Mutating a nanobody against ClpS

The target is the ATP-dependent Clp protease adapter protein ClpS from Paracoccaceae.

Target sequence: MSEKVVLLPKTATRSAPARPALHRVLLVNDDFTPRDFVVTVLGAVFRMGPERARGVMLTAHRRGCCVVAVFTREVAETKAGQATAMGTRAGYPLRFTTEPEC

Starting nanobody, numbered sequentially along the chain: QVQLVESGGGLVQAGGSLRLSCAASGFTGTILLMAWYRQAPGKEREWVAAIIPILGTTRYADSVKGRFTISRDNAKNTVYLQMNSLKPEDTAVYYCNVLILDSSGDVNFYWGQGTQVTVSA

Predicted structure:
Amino acid sequence: MSEKVVLLPKTATRSAPARPALHRVLLVNDDFTPRDFVVTVLGAVFRMGPERARGVMLTAHRRGCCVVAVFTREVAETKAGQATAMGTRAGYPLRFTTEPEC
Amino acid sequence: QVQLVESGGGLVQAGGSLRLSCAASGFTGTILLMAWYRQAPGKEREWVAAIIPILGTTRYADSVKGRFTISRDNAKNTVYLQMNSLKPEDTAVYYCNVLILDSSGDVNFYWGQGTQVTVSA
């Protein structure tokens, strides 16, 4: 067993200020919520036009979910919560989630 | 300030009917959805029915399908719940819930104070 000696100088450094973390809002696919209702939610909460909303739904159907928007953490969580709650109040299993964008 | 006024509750015998109403006022913006919930003593509040005005769509819990009808008077911002063939199990406080998209783009949820429905055997 050889012994390795490594001498490193002590340097006091400050890390750079943290940048605001961005979060994605995702539409999670479900087979029960009608397309017209999803379009209504995307328009009301995310200001999304109907053609873009249909593309989002197609992607979510094919891949299980689709990114709807990107915001700061608090805004993303608020918007996902509002959109999900619209589904709950209408009696649908509609779900929006958030995750860090990286 | 948004106000929701529920009315139409009361005591009725099993098999009877009641019509609840909920009038919304004091807001700006667009009503996205109007719903009825109910809460029996010792139980959690449960969803009963919803109407989505822009789509003209109505939705019902399985326990009330065929007996309850939700409807809306567009001119008065009022939602109704026609309850037919009432059962003792329908005894609860019924709450109106209204979702409003305000002019700032925020979706807000408002609850009424509730109206008591009591169905006797």

All structures and binding effects described here are computed, and none is measured.

The first template is the starting nanobody, whose Ile54 in CDR2 and Ser104 in CDR3 only graze the target's Thr40 and Arg47, respectively. Should I worry that I54N/S104Q might harm binding? Yes, binding is predicted to worsen. Gln104 still grazes Arg47, but Asn54 has no stable contact, and the binder's Leu55 and Leu99 lose their packing on the target's Phe37 and Arg89. A polar residue at 54 may unsettle its hydrophobic neighbors, though neither mutation is tested alone.

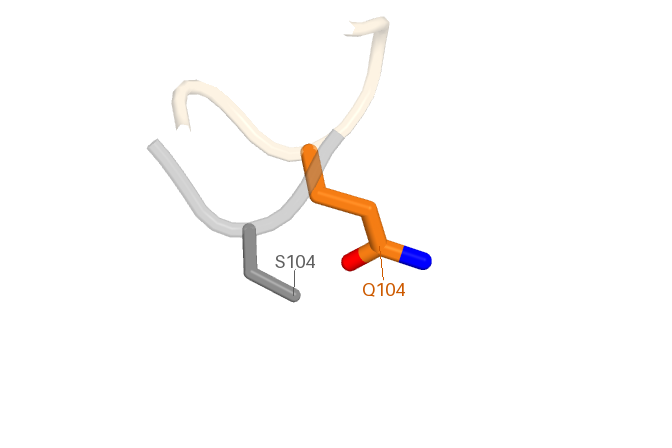
S104Q, with the old side chain gray and the new one orange; target residues, blue in close-ups, are too distant to appear. Here and below, any dashes link polar atoms that lie close in one sampled model; the text counts only contacts that most of the models share.

The binder's Leu33, in CDR1, lies against the target's Arg89 and Ala90, while its Arg59, in CDR2, hydrogen-bonds to the Gly91 backbone and rests on Tyr92. How does L33I/R59F bind compared with the template? Much more weakly, by prediction. No reliable binding arrangement emerges. Phenylalanine cannot donate arginine's side-chain hydrogen bond, and isoleucine's branching may also fit poorly.

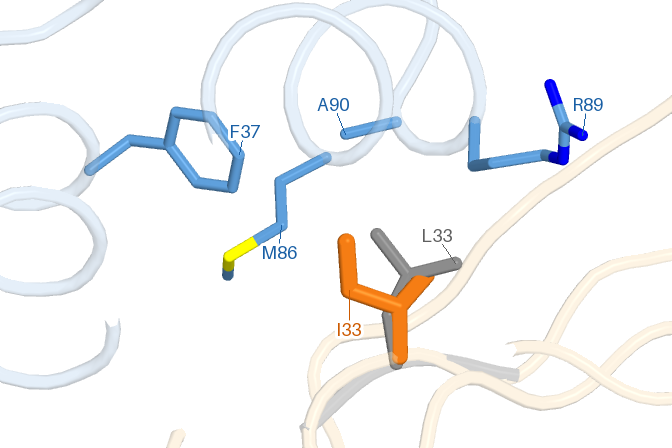
L33I overlaid on the template's pose, with target Phe37, Met86, Arg89 and Ala90.

How does R59Y alone, replacing that partner of the target's Gly91 and Tyr92, change affinity? It probably lowers it sharply. The variant cannot be placed with confidence, so losing Arg59 can suffice to undo the modelled complex. Tyrosine's rigid ring presumably cannot reach the target's backbone as flexible arginine does.

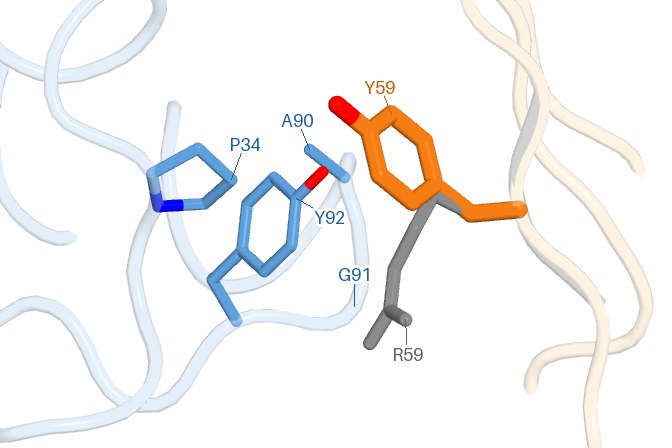
R59Y overlaid on the template's pose, with target Pro34, Ala90, Gly91 and Tyr92.

The binder's Leu32 sits on the target's Ala44 and Met86, and Leu55 on Asp36 and Phe37; its Leu101 and Asp106 brush Ala44 and Lys79, respectively. Could L32I/L55G/L101M/D106R cost it some grip? Yes, the predicted grip loosens greatly, and the pose becomes uncertain. Glycine removes a hydrophobic side chain and Arg106 brings positive charge near the target's lysine, but the blame cannot be divided.

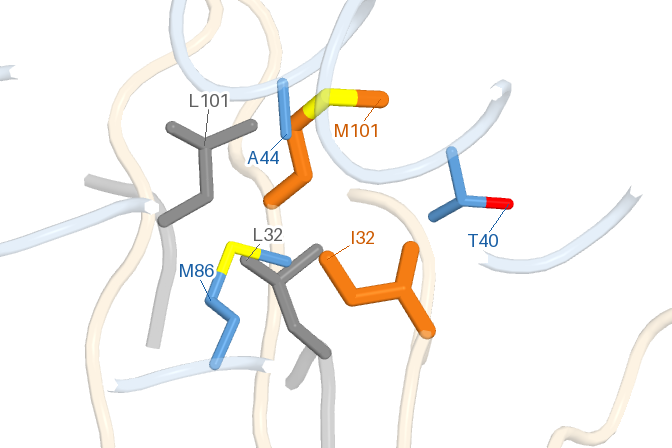
L32I and L101M, with target Thr40, Ala44 and Met86.

The binder's Pro53, in CDR2, has no lasting contact with the target. Could you tell me whether P53V improves affinity? Yes, predicted affinity improves, and this variant becomes the template. Val53 makes no stable contact either, but the binder's Val107 now rests on the target's Met86. Removing proline may relax the loop; the contacts do not show how that would reach CDR3.

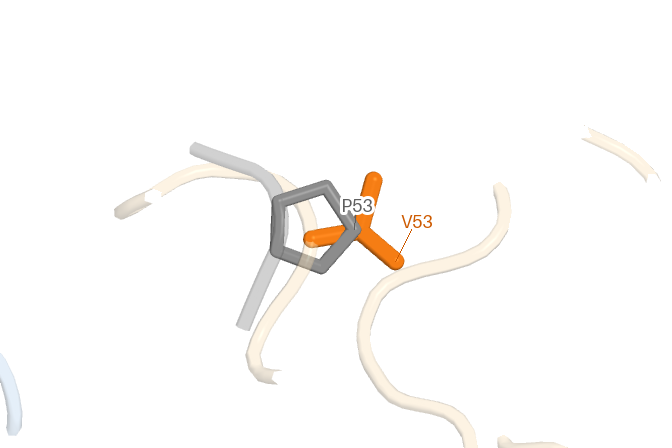
P53V, with no target residue near enough to draw.

In this template, Leu32 touches the target's Met86, Ala50 touches Ala90, and Gly105 skims Ala44, Arg47 and Lys79. The binder's Arg59 bonds to the Ala90 and Gly91 backbone and leans on Tyr92. Where should L32V/A50V/R59A/G105N rank? Far below the template in predicted binding, with no trustworthy pose. Losing Arg59 could be enough, so this trial says little about the other mutations.

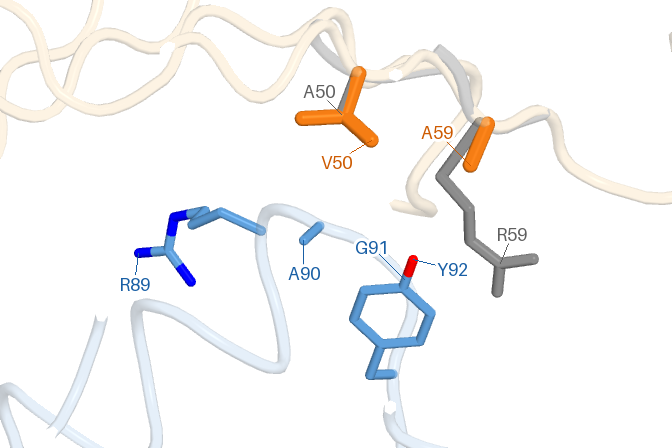
R59A and A50V overlaid on the template's pose, with target Arg89, Ala90, Gly91 and Tyr92.

In CDR3, Leu99 lies on the target's Met86 and Arg89, and Asp106 now forms a salt bridge with its Lys79. Should I worry about L99F/D106F? Yes, binding is predicted to worsen greatly. Phe99 keeps leucine's partners and adds the target's Ala85, while Phe106 only brushes Lys79. The lost charge pair probably hurts, and a ring at 99 may crowd the helix despite its added contact.

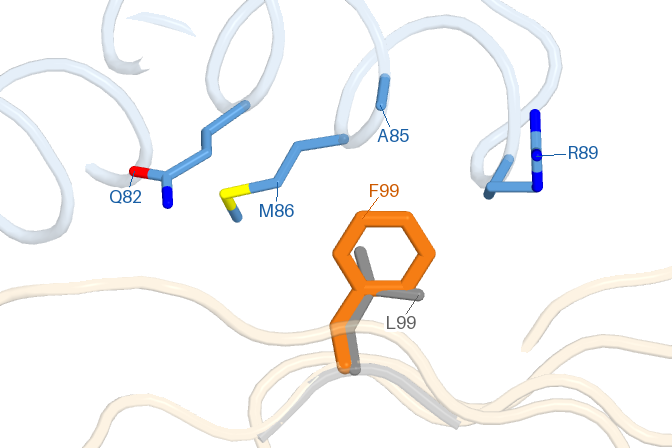
L99F, with target Gln82, Ala85, Met86 and Arg89.

Starting again from Leu99 on the target's Met86 and Arg89, and Asp106 paired with its Lys79, how does L99G/D106E compare? It is predicted to bind far more tightly and becomes the template. Gly99 has no stable contact, but Glu106 keeps the salt bridge and adds a hydrogen bond to the target's Gln82. The binder's Leu32 regains Ala44, and its Leu33 shifts from Ala90 to Met86. Glutamate's longer reach and a resettled CDR1 could both contribute.

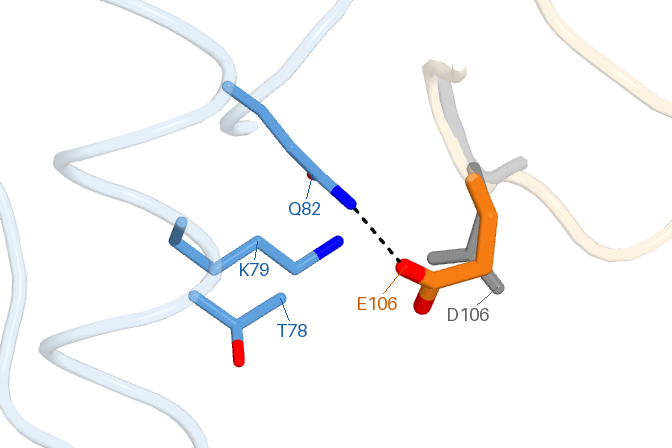
D106E, with target Thr78, Lys79 and Gln82.

The binder's Leu33 now covers the target's Met86 and Arg89, Arg59 holds the Ala90 to Tyr92 stretch, and Gly105 skims Ala44, Arg47 and Lys79. Its Val107 nestles against Ala44, Gln82 and Met86, with a backbone hydrogen bond to Gln82. How does L33F/R59S/G105E/V107A change affinity? It probably lowers it steeply. No dependable pose appears. Serine is likely too short to replace Arg59, and alanine offers less packing surface than valine.

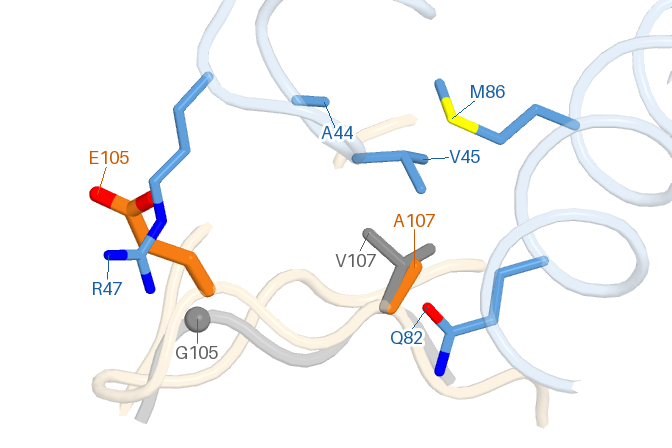
V107A and G105E overlaid on the template's pose, with target Ala44, Val45, Arg47, Gln82 and Met86.

Could L33Y/R59L, replacing the leucine on the target's Met86 and Arg89 and the arginine on its Ala90 to Tyr92 stretch, cost some grip? Yes, a great deal in the prediction, which leaves the placement doubtful. Leucine's side chain cannot hydrogen-bond, and any effect of Tyr33 is masked by the loss of Arg59.

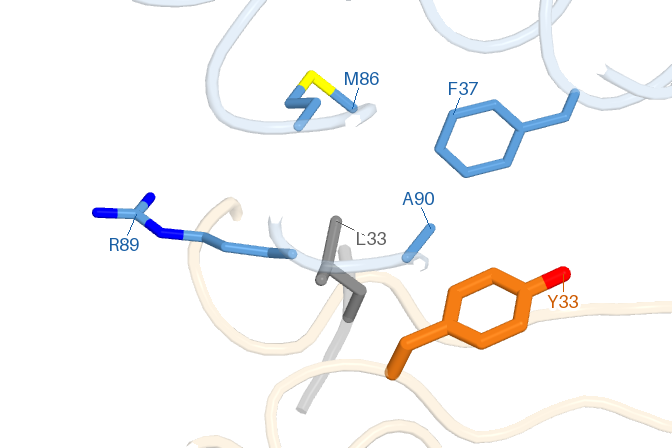
L33Y, with target Phe37, Met86, Arg89 and Ala90.

The binder's Phe109, in CDR3, spreads over the target's Ala85, Met86 and Arg89. Would you tell me whether F109T improves affinity? No, predicted affinity drops sharply. This single mutation leaves no convincing pose, probably because small, polar threonine cannot cover the helix face as an aromatic ring does.

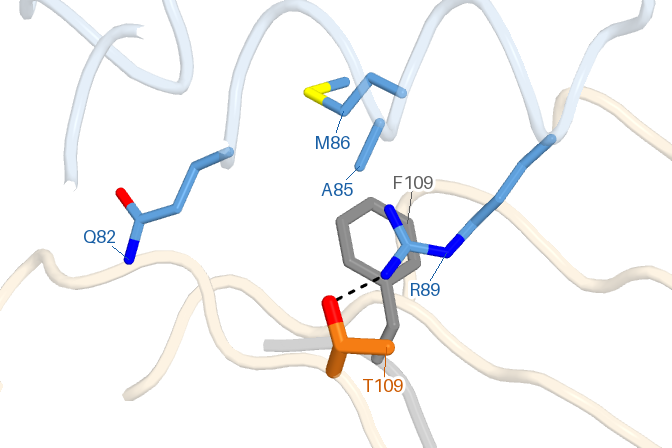
F109T, with target Gln82, Ala85, Met86 and Arg89.

The binder's Asn97 touches and hydrogen-bonds to the target's Arg89, while its Glu106 engages Lys79 and Gln82. Where should N97D/E106H rank? About level in predicted binding, so the template stays. Asp97 forms a salt bridge with Arg89, while His106 gives up the bridge to Lys79 but keeps the Gln82 bond. The binder's Gly105 gains a backbone bond to Lys79, and its Leu32 and Tyr37 lose Ala44 and Arg89, respectively. Gains and losses may cancel.

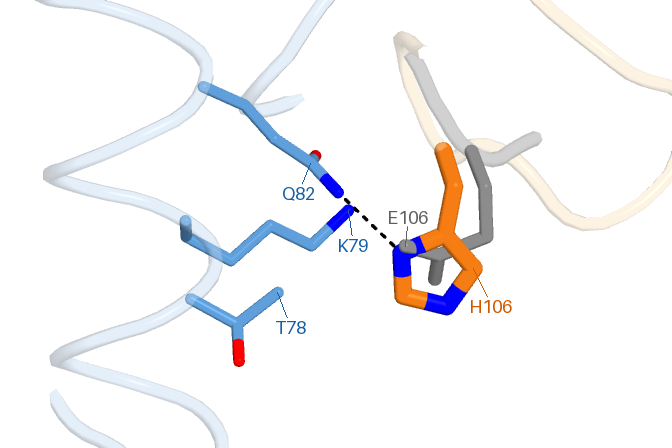
E106H, with target Thr78, Lys79 and Gln82.

The binder's Leu32 meets the target's Ala44 and Met86, Leu55 meets Asp36 and Phe37, Arg59 holds Ala90 to Tyr92, and Leu101 grazes Ala44. Is L32F/L55R/R59S/L101I cause for worry? Yes, binding is predicted to be much worse, with the pose unresolved. Losing Arg59 is again a likely cause, and an arginine at 55 evidently does not rescue this combination.

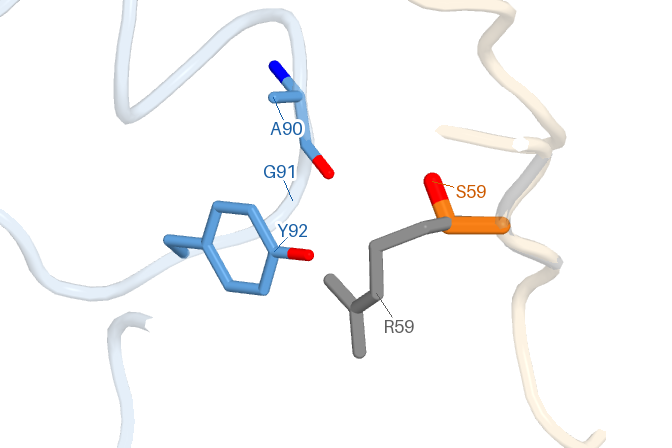
R59S overlaid on the template's pose, with target Ala90, Gly91 and Tyr92.

The binder's Leu33 and Asn97 both touch the target's Arg89, with Leu33 also on Met86. Its Ser104 and Gly105 brush Arg47, and Gly105 also Ala44 and Lys79. How does L33E/N97E/S104Q/G105Y bind beside the template? Far more weakly, according to the prediction, which finds no secure pose. Although acids might seem to suit Arg89, Glu33 would put charge on a greasy patch, one possible cause among several.

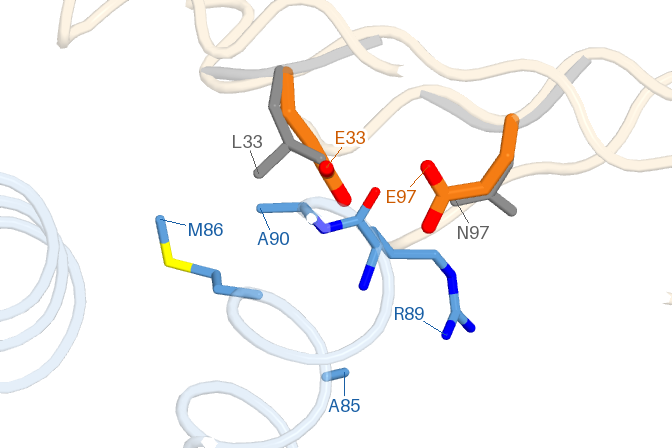
L33E and N97E overlaid on the template's pose, with target Ala85, Met86, Arg89 and Ala90.

The binder's Ile54 and Ser104 graze the target's Thr40 and Arg47, respectively, and its Ser103 and Asn108 have no lasting partners. How does I54T/S103L/S104E/N108Q change affinity? It probably leaves it about unchanged, and the template stands. Glu104 gains a backbone hydrogen bond to Arg47, Thr54 still grazes Thr40, and Leu103 and Gln108 remain unengaged. These edge positions seem tolerant, even of polar threonine at 54.

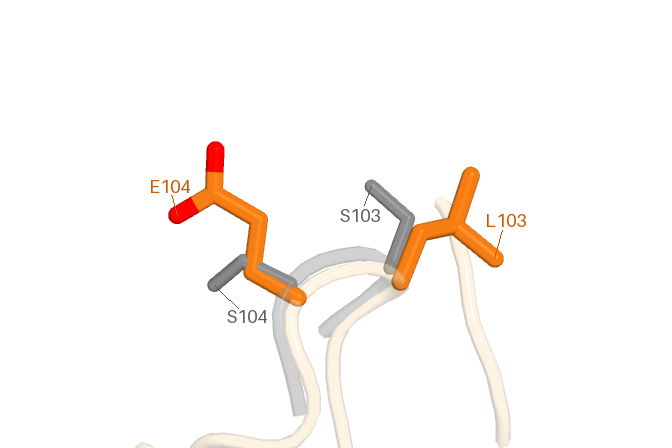
S104E and S103L, with no target residue near enough to draw.

Could I54V alone, trimming the residue that grazes the target's Thr40, cost some grip? No, the predicted grip stays about the same, and the template is kept. Val54 settles against Thr40 and the binder's Val107 picks up the target's Val45, but these contacts apparently add little.

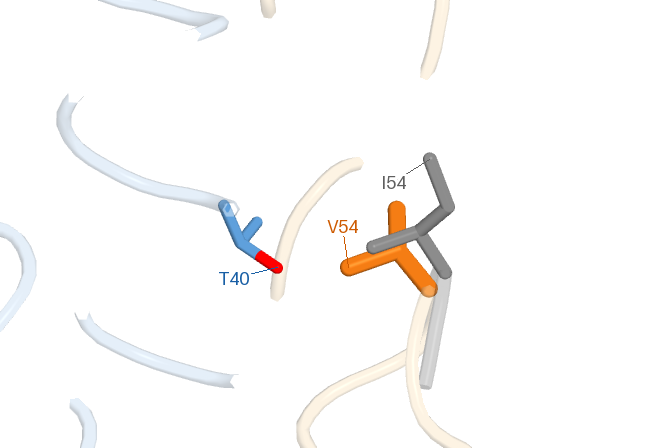
I54V, with target Thr40.

With Leu33 on the target's Met86 and Arg89, and Glu106 bonded to its Lys79 and Gln82, may I ask whether L33Q/E106D improves affinity? No, predicted affinity falls steeply, and no credible pose remains. Earlier templates dock with Asp106, so suspicion falls mainly on polar Gln33, although aspartate's shorter reach may contribute.

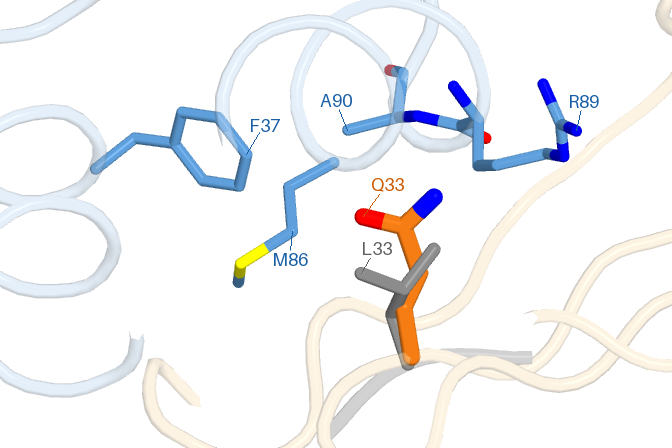
L33Q overlaid on the template's pose, with target Phe37, Met86, Arg89 and Ala90.

The binder's Leu32 lies on the target's Ala44 and Met86, its Ile54 grazes Thr40, and its Met34 and Gly99 lack stable contacts. Where should L32I/M34E/I54V/G99I rank? Above the template in predicted binding, so it is carried forward. Ile99 presses on Met86 and Arg89, Ile32 keeps only Met86, Val54 grazes Thr40, and Glu34 has no target partner. The binder's Leu33 trades Met86 for Phe37 and Ala90, and its Ala35 gains Arg89, while Glu106 loses its Gln82 bond and Val107 leaves Met86. Repacking around Ile99 may explain the gain, but no variant isolates it.

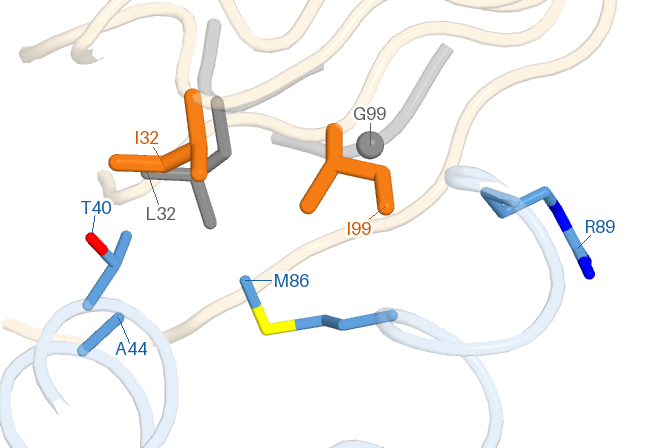
L32I and G99I, with target Thr40, Ala44, Met86 and Arg89.

That variant is the best overall, with a confidently modelled interface and far better predicted binding than the start. It carries L32I/M34E/P53V/I54V/L99I/D106E.

Final sequence: QVQLVESGGGLVQAGGSLRLSCAASGFTGTIILEAWYRQAPGKEREWVAAIIVVLGTTRYADSVKGRFTISRDNAKNTVYLQMNSLKPEDTAVYYCNVIILDSSGEVNFYWGQGTQVTVSA

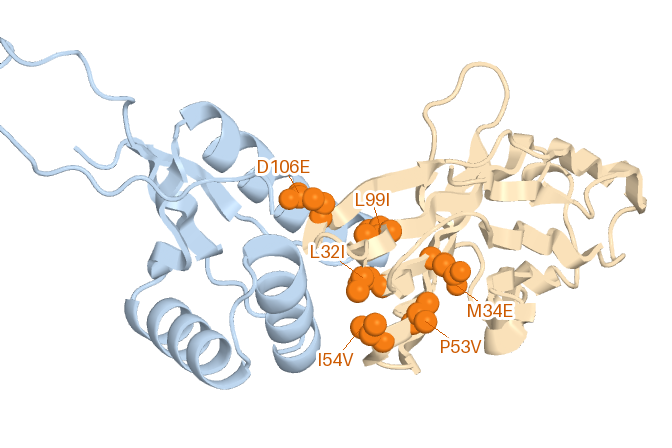
The final complex, with the target pale blue, the binder pale orange and side chains that differ from the start as orange spheres.

What does ClpS want from a binder? The predictions favor close hydrophobic cover of its helical Ala85, Met86, Arg89 and Ala90, supplied by the binder's aromatic Phe109, Leu33, and aliphatic residues at 32 and 99, although glycine also works at 99. The binder's Tyr37, Trp47 and hydrogen-bonding Asn97 help enclose Arg89. Its Ile52 and Leu55 cover the target's Phe37, and Val107 covers Ala44 and Val45.

On one flank, the predictions favor the binder's Arg59, donating hydrogen bonds to the target's Ala90 and Gly91 backbone. On the other, they favor glutamate at 106, which in the final model pairs with the target's Arg47 and Lys79. They also prefer valine to proline at binder position 53, and allow some variety at 54, 103, 104 and 108.

The clearest things to avoid, by prediction, are replacing Arg59 and swapping Phe109 for a small polar residue. Replacing Leu33, or putting arginine or phenylalanine at 106, also fares badly, though only ever alongside other mutations.